Mutations in an antibody Fv directed at a bacterial BFD-like [2Fe-2S]-binding protein

The site on this bacterial BFD-like [2Fe-2S]-binding domain-containing protein posed a mixed chemical problem. A binder had to cover exposed leucines, accommodate several glutamates and replace the water around a short polar loop. All structures and outcomes reported here were computed, and none came from an assay.

Target sequence: MLVCDCNDVMYDVIKEAVKKHGNNQEAIMEETEAGTVCECCLEVECDKVDLPLPLAIEKALEELAKT

Starting Fv: VH: EVQLVESGGGLVQPGGSLRLSCAASGFTFSIADMHWVRQAPGKGLEWVASIWIYTGDTYYADSVKGRFTISADTSKNTAYLQMNSLRAEDTAVYYCARDGYYDGGYYFNTLAYWGQGTLVTVSS VL: DIQMTQSPSSLSASVGDRVTITCRASQSKYNFVAWYQQKPGKAPKLLIYSASKRASGVPSRFSGSRSGTDFTLTISSLQPEDFATYYCQQDDLGIFTFGQGTKVEIK

Structure prediction before any mutation:
């Protein structure tokens, strides 16, 4: 699942960053480069990606809650 | 609904110790980012410490490093602030807060939920 | 380390006035600035997150904006219940920093 189009960031990369940083979106962006060039994926309504970054973080946290 | 209840404040002498508790409910505690923020009488807000409970990673303000320890007990859904070597400037209301915004919102480095605060007075 | 310089430290305004409060970050990477309202004897309440987004239940008269390293909270038409102290806040990789606060007095 594509999360950031400009830097080609995939969901699996976001999930690993969430394990490290929790819900700290700034730290996740700095580590993964998601949303650091173009900002579409910072908005939940972005249609250029499969899973905008806020939703990817939420999904990752929900998956961590289940394990 | 999210609830945070601080306890353990009181009067303590300089050099003494105190442990604050933050009882949490209404969210999955094991994957929470929890914070302590303090406010001296008549002064502004000062961030003190945080913990990413999932890994146990902790962060501290320079003013409290080496003296304060944040921790969490997931079996009790409770965060703690152990305060050692207390000084007069540590006198404040201490709030616990949860990072993130859950009301259909997104996690954006914000303190969306706060407890009522507990007063710590460090005085001779 | 990011420092947040908030101004003014206090202001007096009449009901209906437009009120503007500014925080300057020492560095400006992202829009991760929040604004809080605190009434006497109460915990702070989140008003604005991500520089410009209103939290649930916050009246539309509150807005936030960014210009470079300057972040602004605006109250478009001050109401009696807006008597409070306002704080900005930024995160720097897990380290949170608050502005000094702005006390708004209605007169």
């Amino acid at each position: 699942m594509l999360v950031c189009d400009c830097n080609d960031v995939m969901y699996d990369v976001i999930k690993e960053a969430v394990k490290k940083h929790g819900n700290n979106q700034e730290a996740i962006m700095e580590e993964t480069e998601a949303g650091t060039v173009c900002e579409c994926c910072l908005e939940v309504e972005c249609d250029k990606v499969d899973l905008p970054l806020p939703l990817a973080i939420e999904k990752a946290l929900e998956e961590l809650a289940k394990t | 609904e999210v609830q945070l209840v601080e306890s353990g404040g009181g009067l303590v002498q300089p050099g003494g110790s105190l442990r604050l508790s933050c009882a949490a409910s209404g969210f999955t505690f094991s994957i929470a980012d929890m914070h302590w923020v303090r406010q001296a009488p008549g002064k502004g807000l000062e961030w003190v410490a945080s913990i990413w409970i999932y890994t146990g990673d902790t962060y501290y303000a320079d003013s409290v490093k080496g003296r304060f320890t944040i921790s969490a007990d997931t079996s009790k859904n409770t965060a703690y602030l152990q305060m050692n070597s207390l000084r007069a400037e540590d006198t404040a209301v201490y709030y616990c807060a949860r990072d993130g915004y859950y009301d259909g919102g997104y996690y954006f480095n914000t303190l969306a939920y706060w407890g009522q605060g507990t007063l710590v007075t460090v005085s001779s | 380390d990011i420092q947040m310089t908030q101004s003014p430290s206090s202001l007096s305004a009449s009901v209906g006035d437009r009120v503007t409060i500014t925080c300057r970050a020492s560095q400006s990477k992202y829009n991760f600035v929040a604004w809080y309202q605190q009434k006497p004897g109460k915990a702070p309440k989140l008003l604005i997150y991500s520089a410009s987004k209103r939290a649930s239940g916050v009246p539309s008269r509150f807005s936030g904006s960014r210009s470079g390293t300057d972040f602004t909270l605006t109250i478009s038409s001050l109401q009696p219940e807006d008597f409070a102290t306002y704080y900005c806040q930024q995160d720097d990789l897990g380290i949170f920093t608050f502005g000094q606060g702005t006390k708004v007095e209605i007169k």

Numbering runs sequentially along each chain, without an antibody scheme, and binder residues are marked heavy or light. Each trial was built on and compared with the template, the best design up to that point.

Trial 1. Heavy D103K was examined, and predicted binding was greatly diminished. The CDR-H3 aspartate had no steady contact with the target, yet the lysine variant could not be placed reliably. The contacts did not explain the cost of this charge reversal.

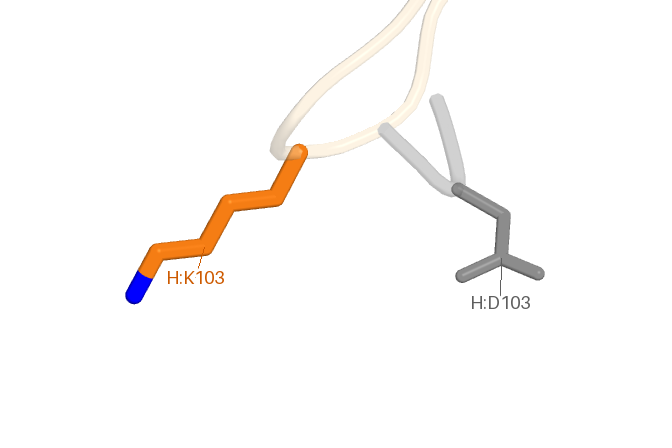
Heavy D103K is overlaid on the earlier pose, with the old side chain gray and the new one orange; target residues, blue elsewhere, are too distant to appear. Only one of the repeated predictions is pictured each time, with dashes for its possible hydrogen bonds; the description keeps to bonds found in a majority of the models.

Trial 2. With heavy W52L, the modelled hold on the target loosened sharply. The CDR-H2 tryptophan had hydrogen-bonded to the backbone of target K19 and lain against H21 and G22. Leucine gave no dependable binding geometry, plausibly because it lacks both the broad ring and its NH donor.

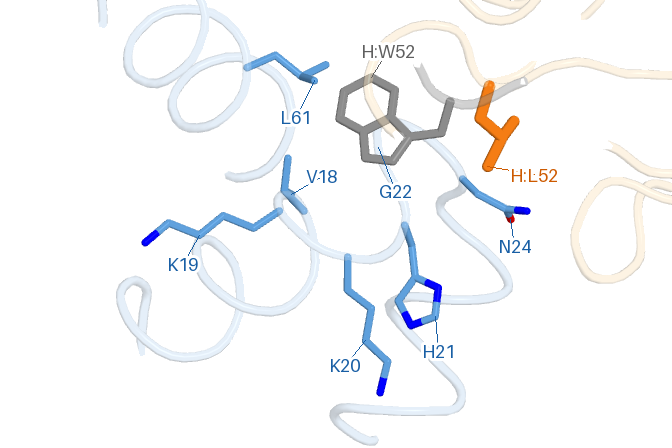
Heavy W52L is shown with target K19, H21 and G22.

Trial 3. Light D91H was predicted to give a roughly equivalent binder and was not kept. The CDR-L3 aspartate had hydrogen-bonded to target N24 while sitting near the like charge of E26. Histidine bonded to E26 instead, but heavy N109 lost its packing against target N24, so gain and loss may have cancelled.

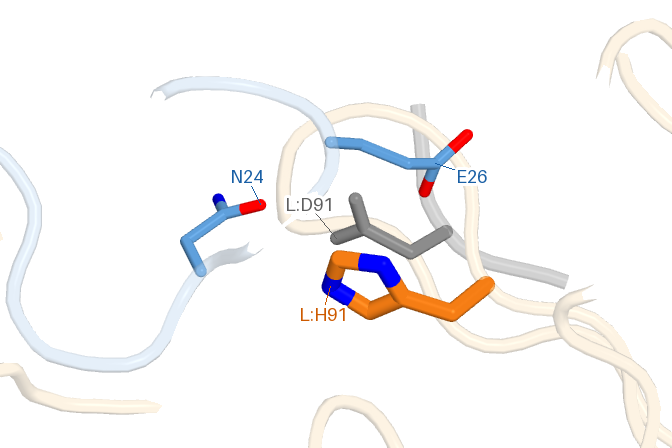
Light D91H is shown with target N24 and E26.

Trial 4. Once heavy D33W was made, the computed interaction was strengthened, and the variant became the template. The CDR-H1 aspartate had hydrogen-bonded to the backbone of target N23. Tryptophan bonded to the backbone of target H21 and rested against H21 and N24, probably helping by covering more surface while retaining a polar anchor.

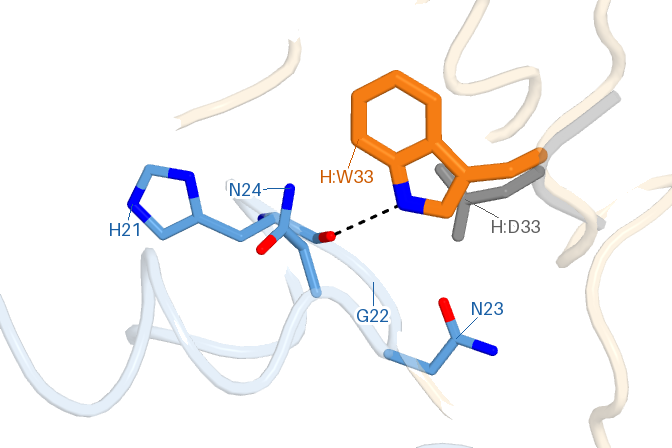
Heavy D33W is shown with target H21, G22, N23 and N24.

Trial 5. Heavy W52T amounted to a large downgrade in predicted binding. No trustworthy pose emerged, and threonine was presumably too short to reproduce the tryptophan's bond to target K19 or its cover of H21 and G22.

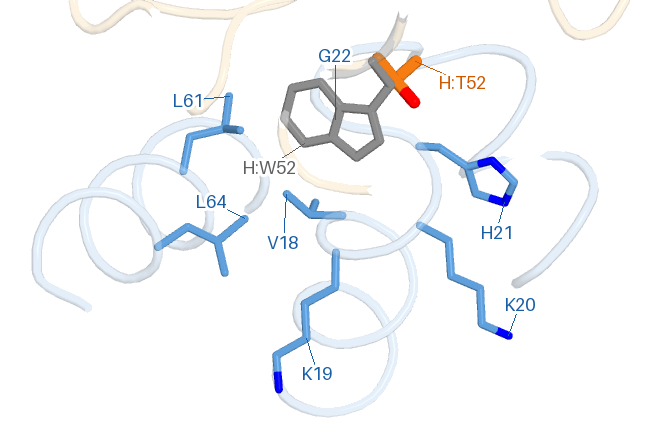
Heavy W52T is overlaid on the earlier pose beside target K19, H21 and G22.

Trial 6. The heavy I31Q variant was expected to associate far less readily than the template. The CDR-H1 isoleucine had nestled against target L61, L64 and A65, whereas glutamine left the complex uncertain. A polar amide was probably a poor match for this hydrophobic helix face.

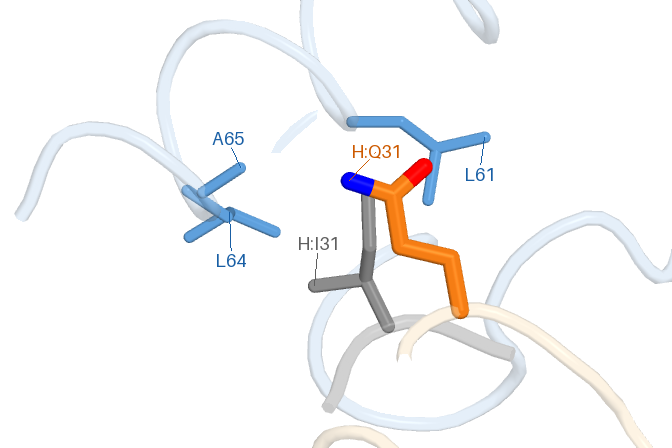
Heavy I31Q is shown with target L61, L64 and A65.

Trial 7. Light L93R was examined next, and it diminished predicted binding. The CDR-L3 leucine had touched target E26 and A27 and bonded to E26 through its own backbone. Arginine lay against target A27 and E30 and formed a salt bridge with E30, which apparently did not repay the lost E26 contacts.

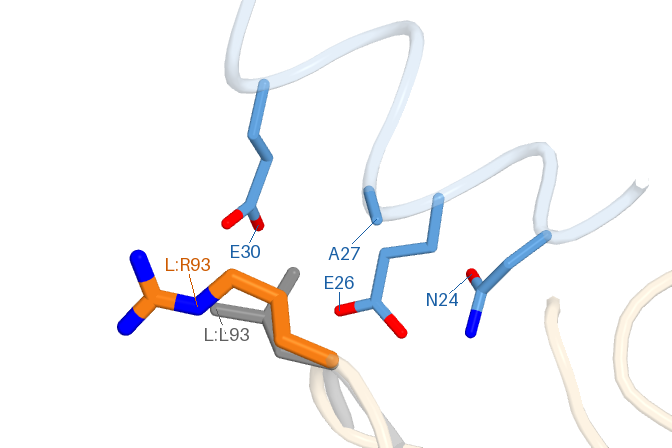
Light L93R is shown with target E26, A27 and E30.

Trial 8. With heavy D99S, the computed grip on the target slackened greatly. The CDR-H3 aspartate had hydrogen-bonded to target N23, which the shorter serine only grazed. This suggested that the position needed an acceptor with enough reach.

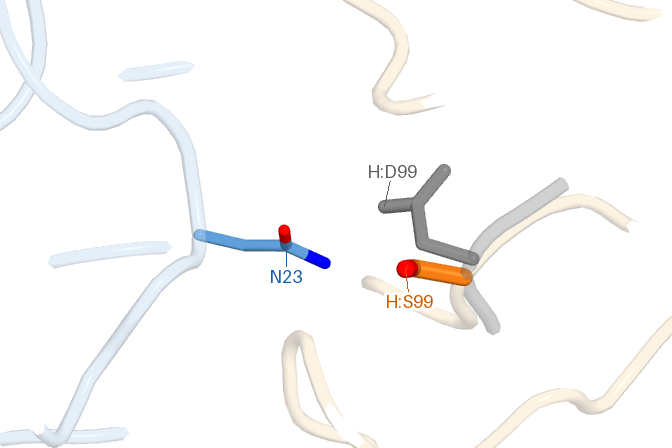
Heavy D99S is shown with target N23.

Trial 9. Heavy D103P was predicted to give an improved binder and was carried forward. Neither residue made steady contact with the target, but heavy N109 gained a hydrogen bond to the backbone of target E26. Proline restricts backbone motion and may have favored a useful CDR-H3 shape, an effect that lysine would not have offered.

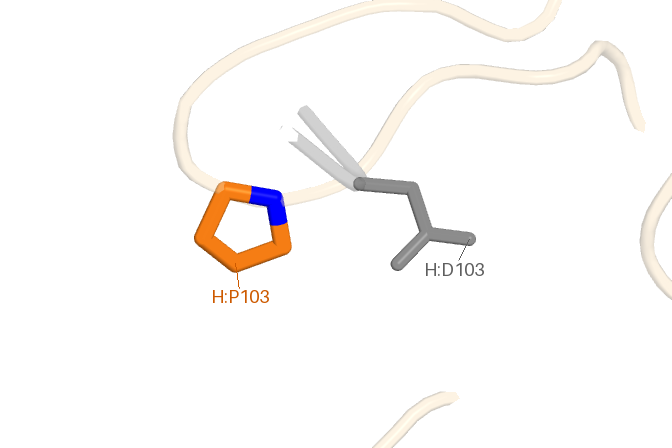
Heavy D103P is shown with the earlier binder overlaid on the new pose and no target residue near enough to draw.

Trial 10. After heavy F108T, the modelled interaction stayed about as strong, and the template was retained. The CDR-H3 phenylalanine had contacted target N23, Q25, P54 and I57, whereas threonine touched Q25 and bonded to the backbones of N23 and Q25. Heavy W52 gained contacts with target K19 and K20, while heavy I31, heavy N109 and light Y30 lost some of theirs. The new contacts appeared to offset the losses.

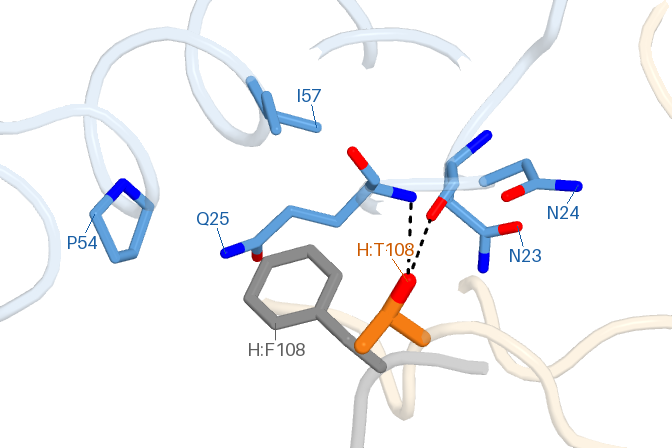
Heavy F108T is shown with target N23, Q25, P54 and I57.

Trial 11. Heavy W52R was a severe downgrade in computed binding. The variant had no convincing placement on the target. Arginine is large and can donate hydrogen bonds, so the contacts with target K19, H21 and G22 seemed to depend on the rigid, neutral indole itself.

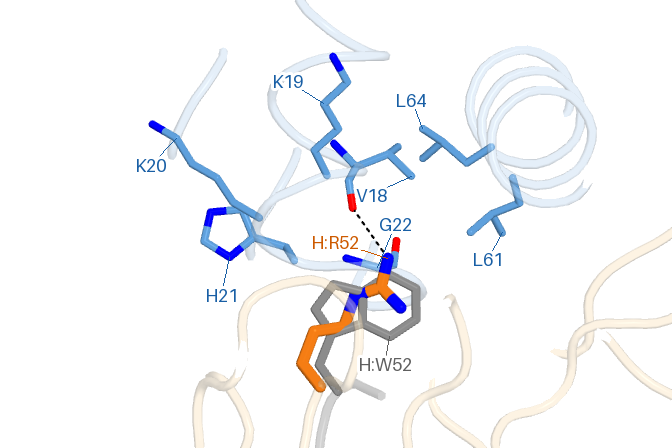
Heavy W52R is shown with target K19, K20, H21 and G22.

Trial 12. The light K29N variant was predicted to associate less readily than the template. The CDR-L1 lysine had formed a salt bridge with target E30, while the shorter, neutral asparagine made no lasting contact, a likely cause of the decline. Heavy G105 gained a backbone bond to target E58, but heavy N109 lost its bond to target E26 and light Y30 its contact with target T36.

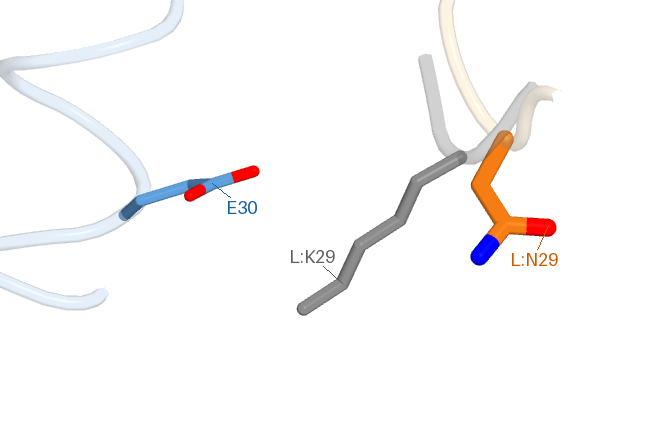
Light K29N is shown with target E30.

Trial 13. Light D91L was examined and left predicted binding essentially unaffected, so the template stood. Leucine removed the like charge near target E26 but gave up the bond to N24, scarcely reaching either. Heavy N109 also lost its bond to target E26, and light L93 its packing against target E26 and A27. These losses may have absorbed any benefit from reduced repulsion.

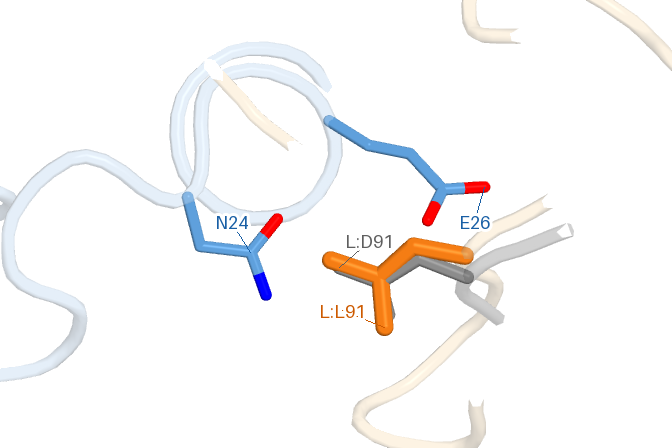
Light D91L is shown with target N24 and E26.

Trial 14. With heavy N109R, the modelled hold loosened. The CDR-H3 asparagine had hydrogen-bonded to target N24 and the backbones of Q25 and E26, whereas arginine merely leaned on N24. Light D91 also lost its bond to target N24, and light Y30 its contact with target T36. Arginine was probably too long for this compact network.

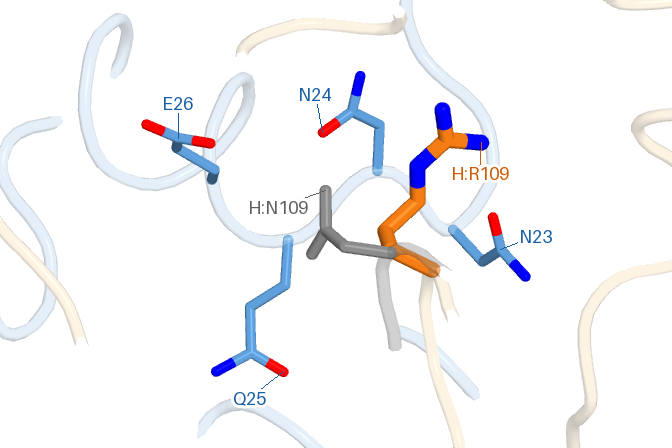
Heavy N109R is shown with target N24, Q25 and E26.

Trial 15. Light D91S was computed to give an improved binder and became the template. Serine exchanged the aspartate's bond to target N24 for one to E26, although light L93 lost contact with target A27. Replacing repulsion with a hydrogen bond likely helped. Histidine had also bonded to E26 without benefit, on an earlier template, so small size may have mattered too.

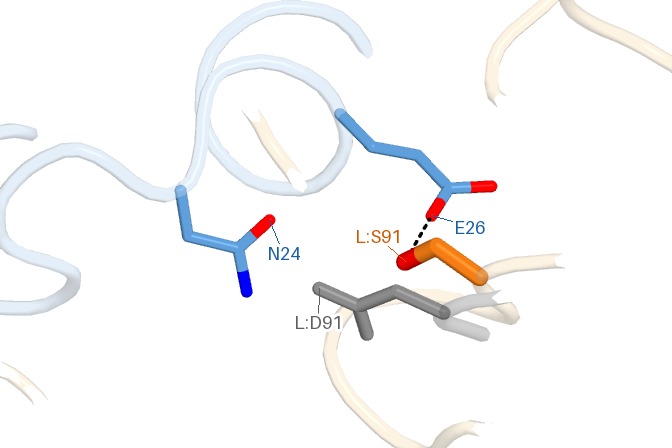
Light D91S is shown with target N24 and E26.

Trial 16. Once light S91N was made, the predicted interaction was weakened. Asparagine only brushed target N24 and E26, the serine's bond to E26 disappeared, and heavy W33 lost its packing against target N24. New contacts of heavy Y54, light Y30 and light L93 with target K19, E30 and A27, respectively, apparently did not compensate.

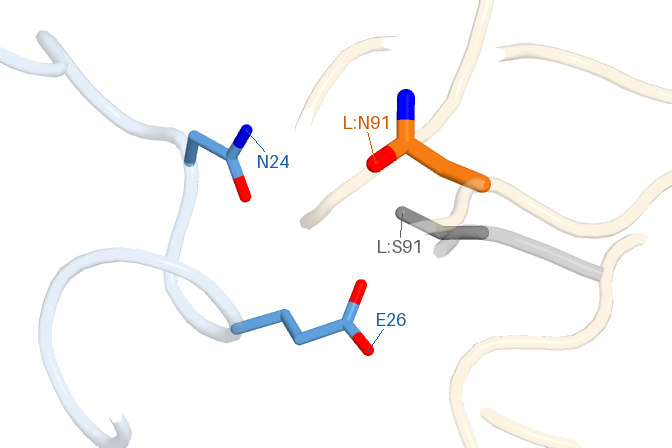
Light S91N is shown with target N24 and E26.

The best design was heavy D33W + heavy D103P + light D91S. It was predicted to bind far better than the starting Fv, and its interface was modelled with confidence.

Final Fv: VH: EVQLVESGGGLVQPGGSLRLSCAASGFTFSIAWMHWVRQAPGKGLEWVASIWIYTGDTYYADSVKGRFTISADTSKNTAYLQMNSLRAEDTAVYYCARDGYYPGGYYFNTLAYWGQGTLVTVSS VL: DIQMTQSPSSLSASVGDRVTITCRASQSKYNFVAWYQQKPGKAPKLLIYSASKRASGVPSRFSGSRSGTDFTLTISSLQPEDFATYYCQQSDLGIFTFGQGTKVEIK

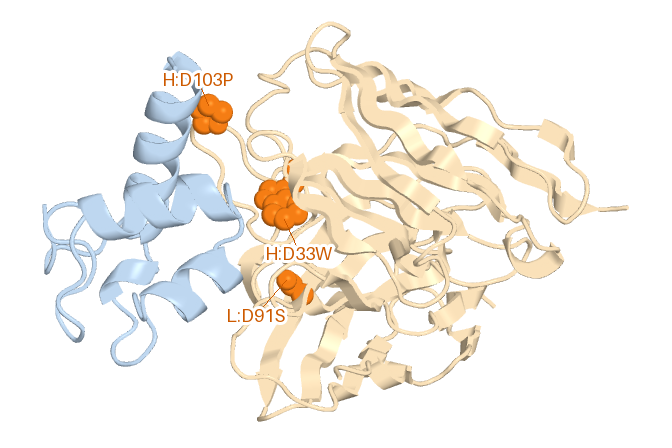
The whole final complex is shown with the target pale blue, the binder pale orange and the mutated side chains as orange spheres.

Overall, the predictions favored a binder that surrounded target K19 through E26 with broad rings and short hydrogen-bonding groups. These were tryptophans at heavy 33 and 52, aspartate at heavy 99, asparagine at heavy 109 and a small neutral donor, serine, at light 91. Around this core they favored hydrophobic side chains at heavy 31 and light 93, lysine at light 29 opposite target E30, and proline at heavy 103. Heavy 108 accepted either aromatic packing or threonine's hydrogen bonds. Heavy Y101 and Y106 and light Y30, F32 and K53 also lined the interface but were not varied.

The predictions disfavored replacing heavy W52, placing a polar amide against the target's leucine patch, shortening heavy 99 and enlarging heavy 109. Despite the site's glutamates, added positive charge was no shortcut, since every lysine or arginine introduced lowered predicted binding.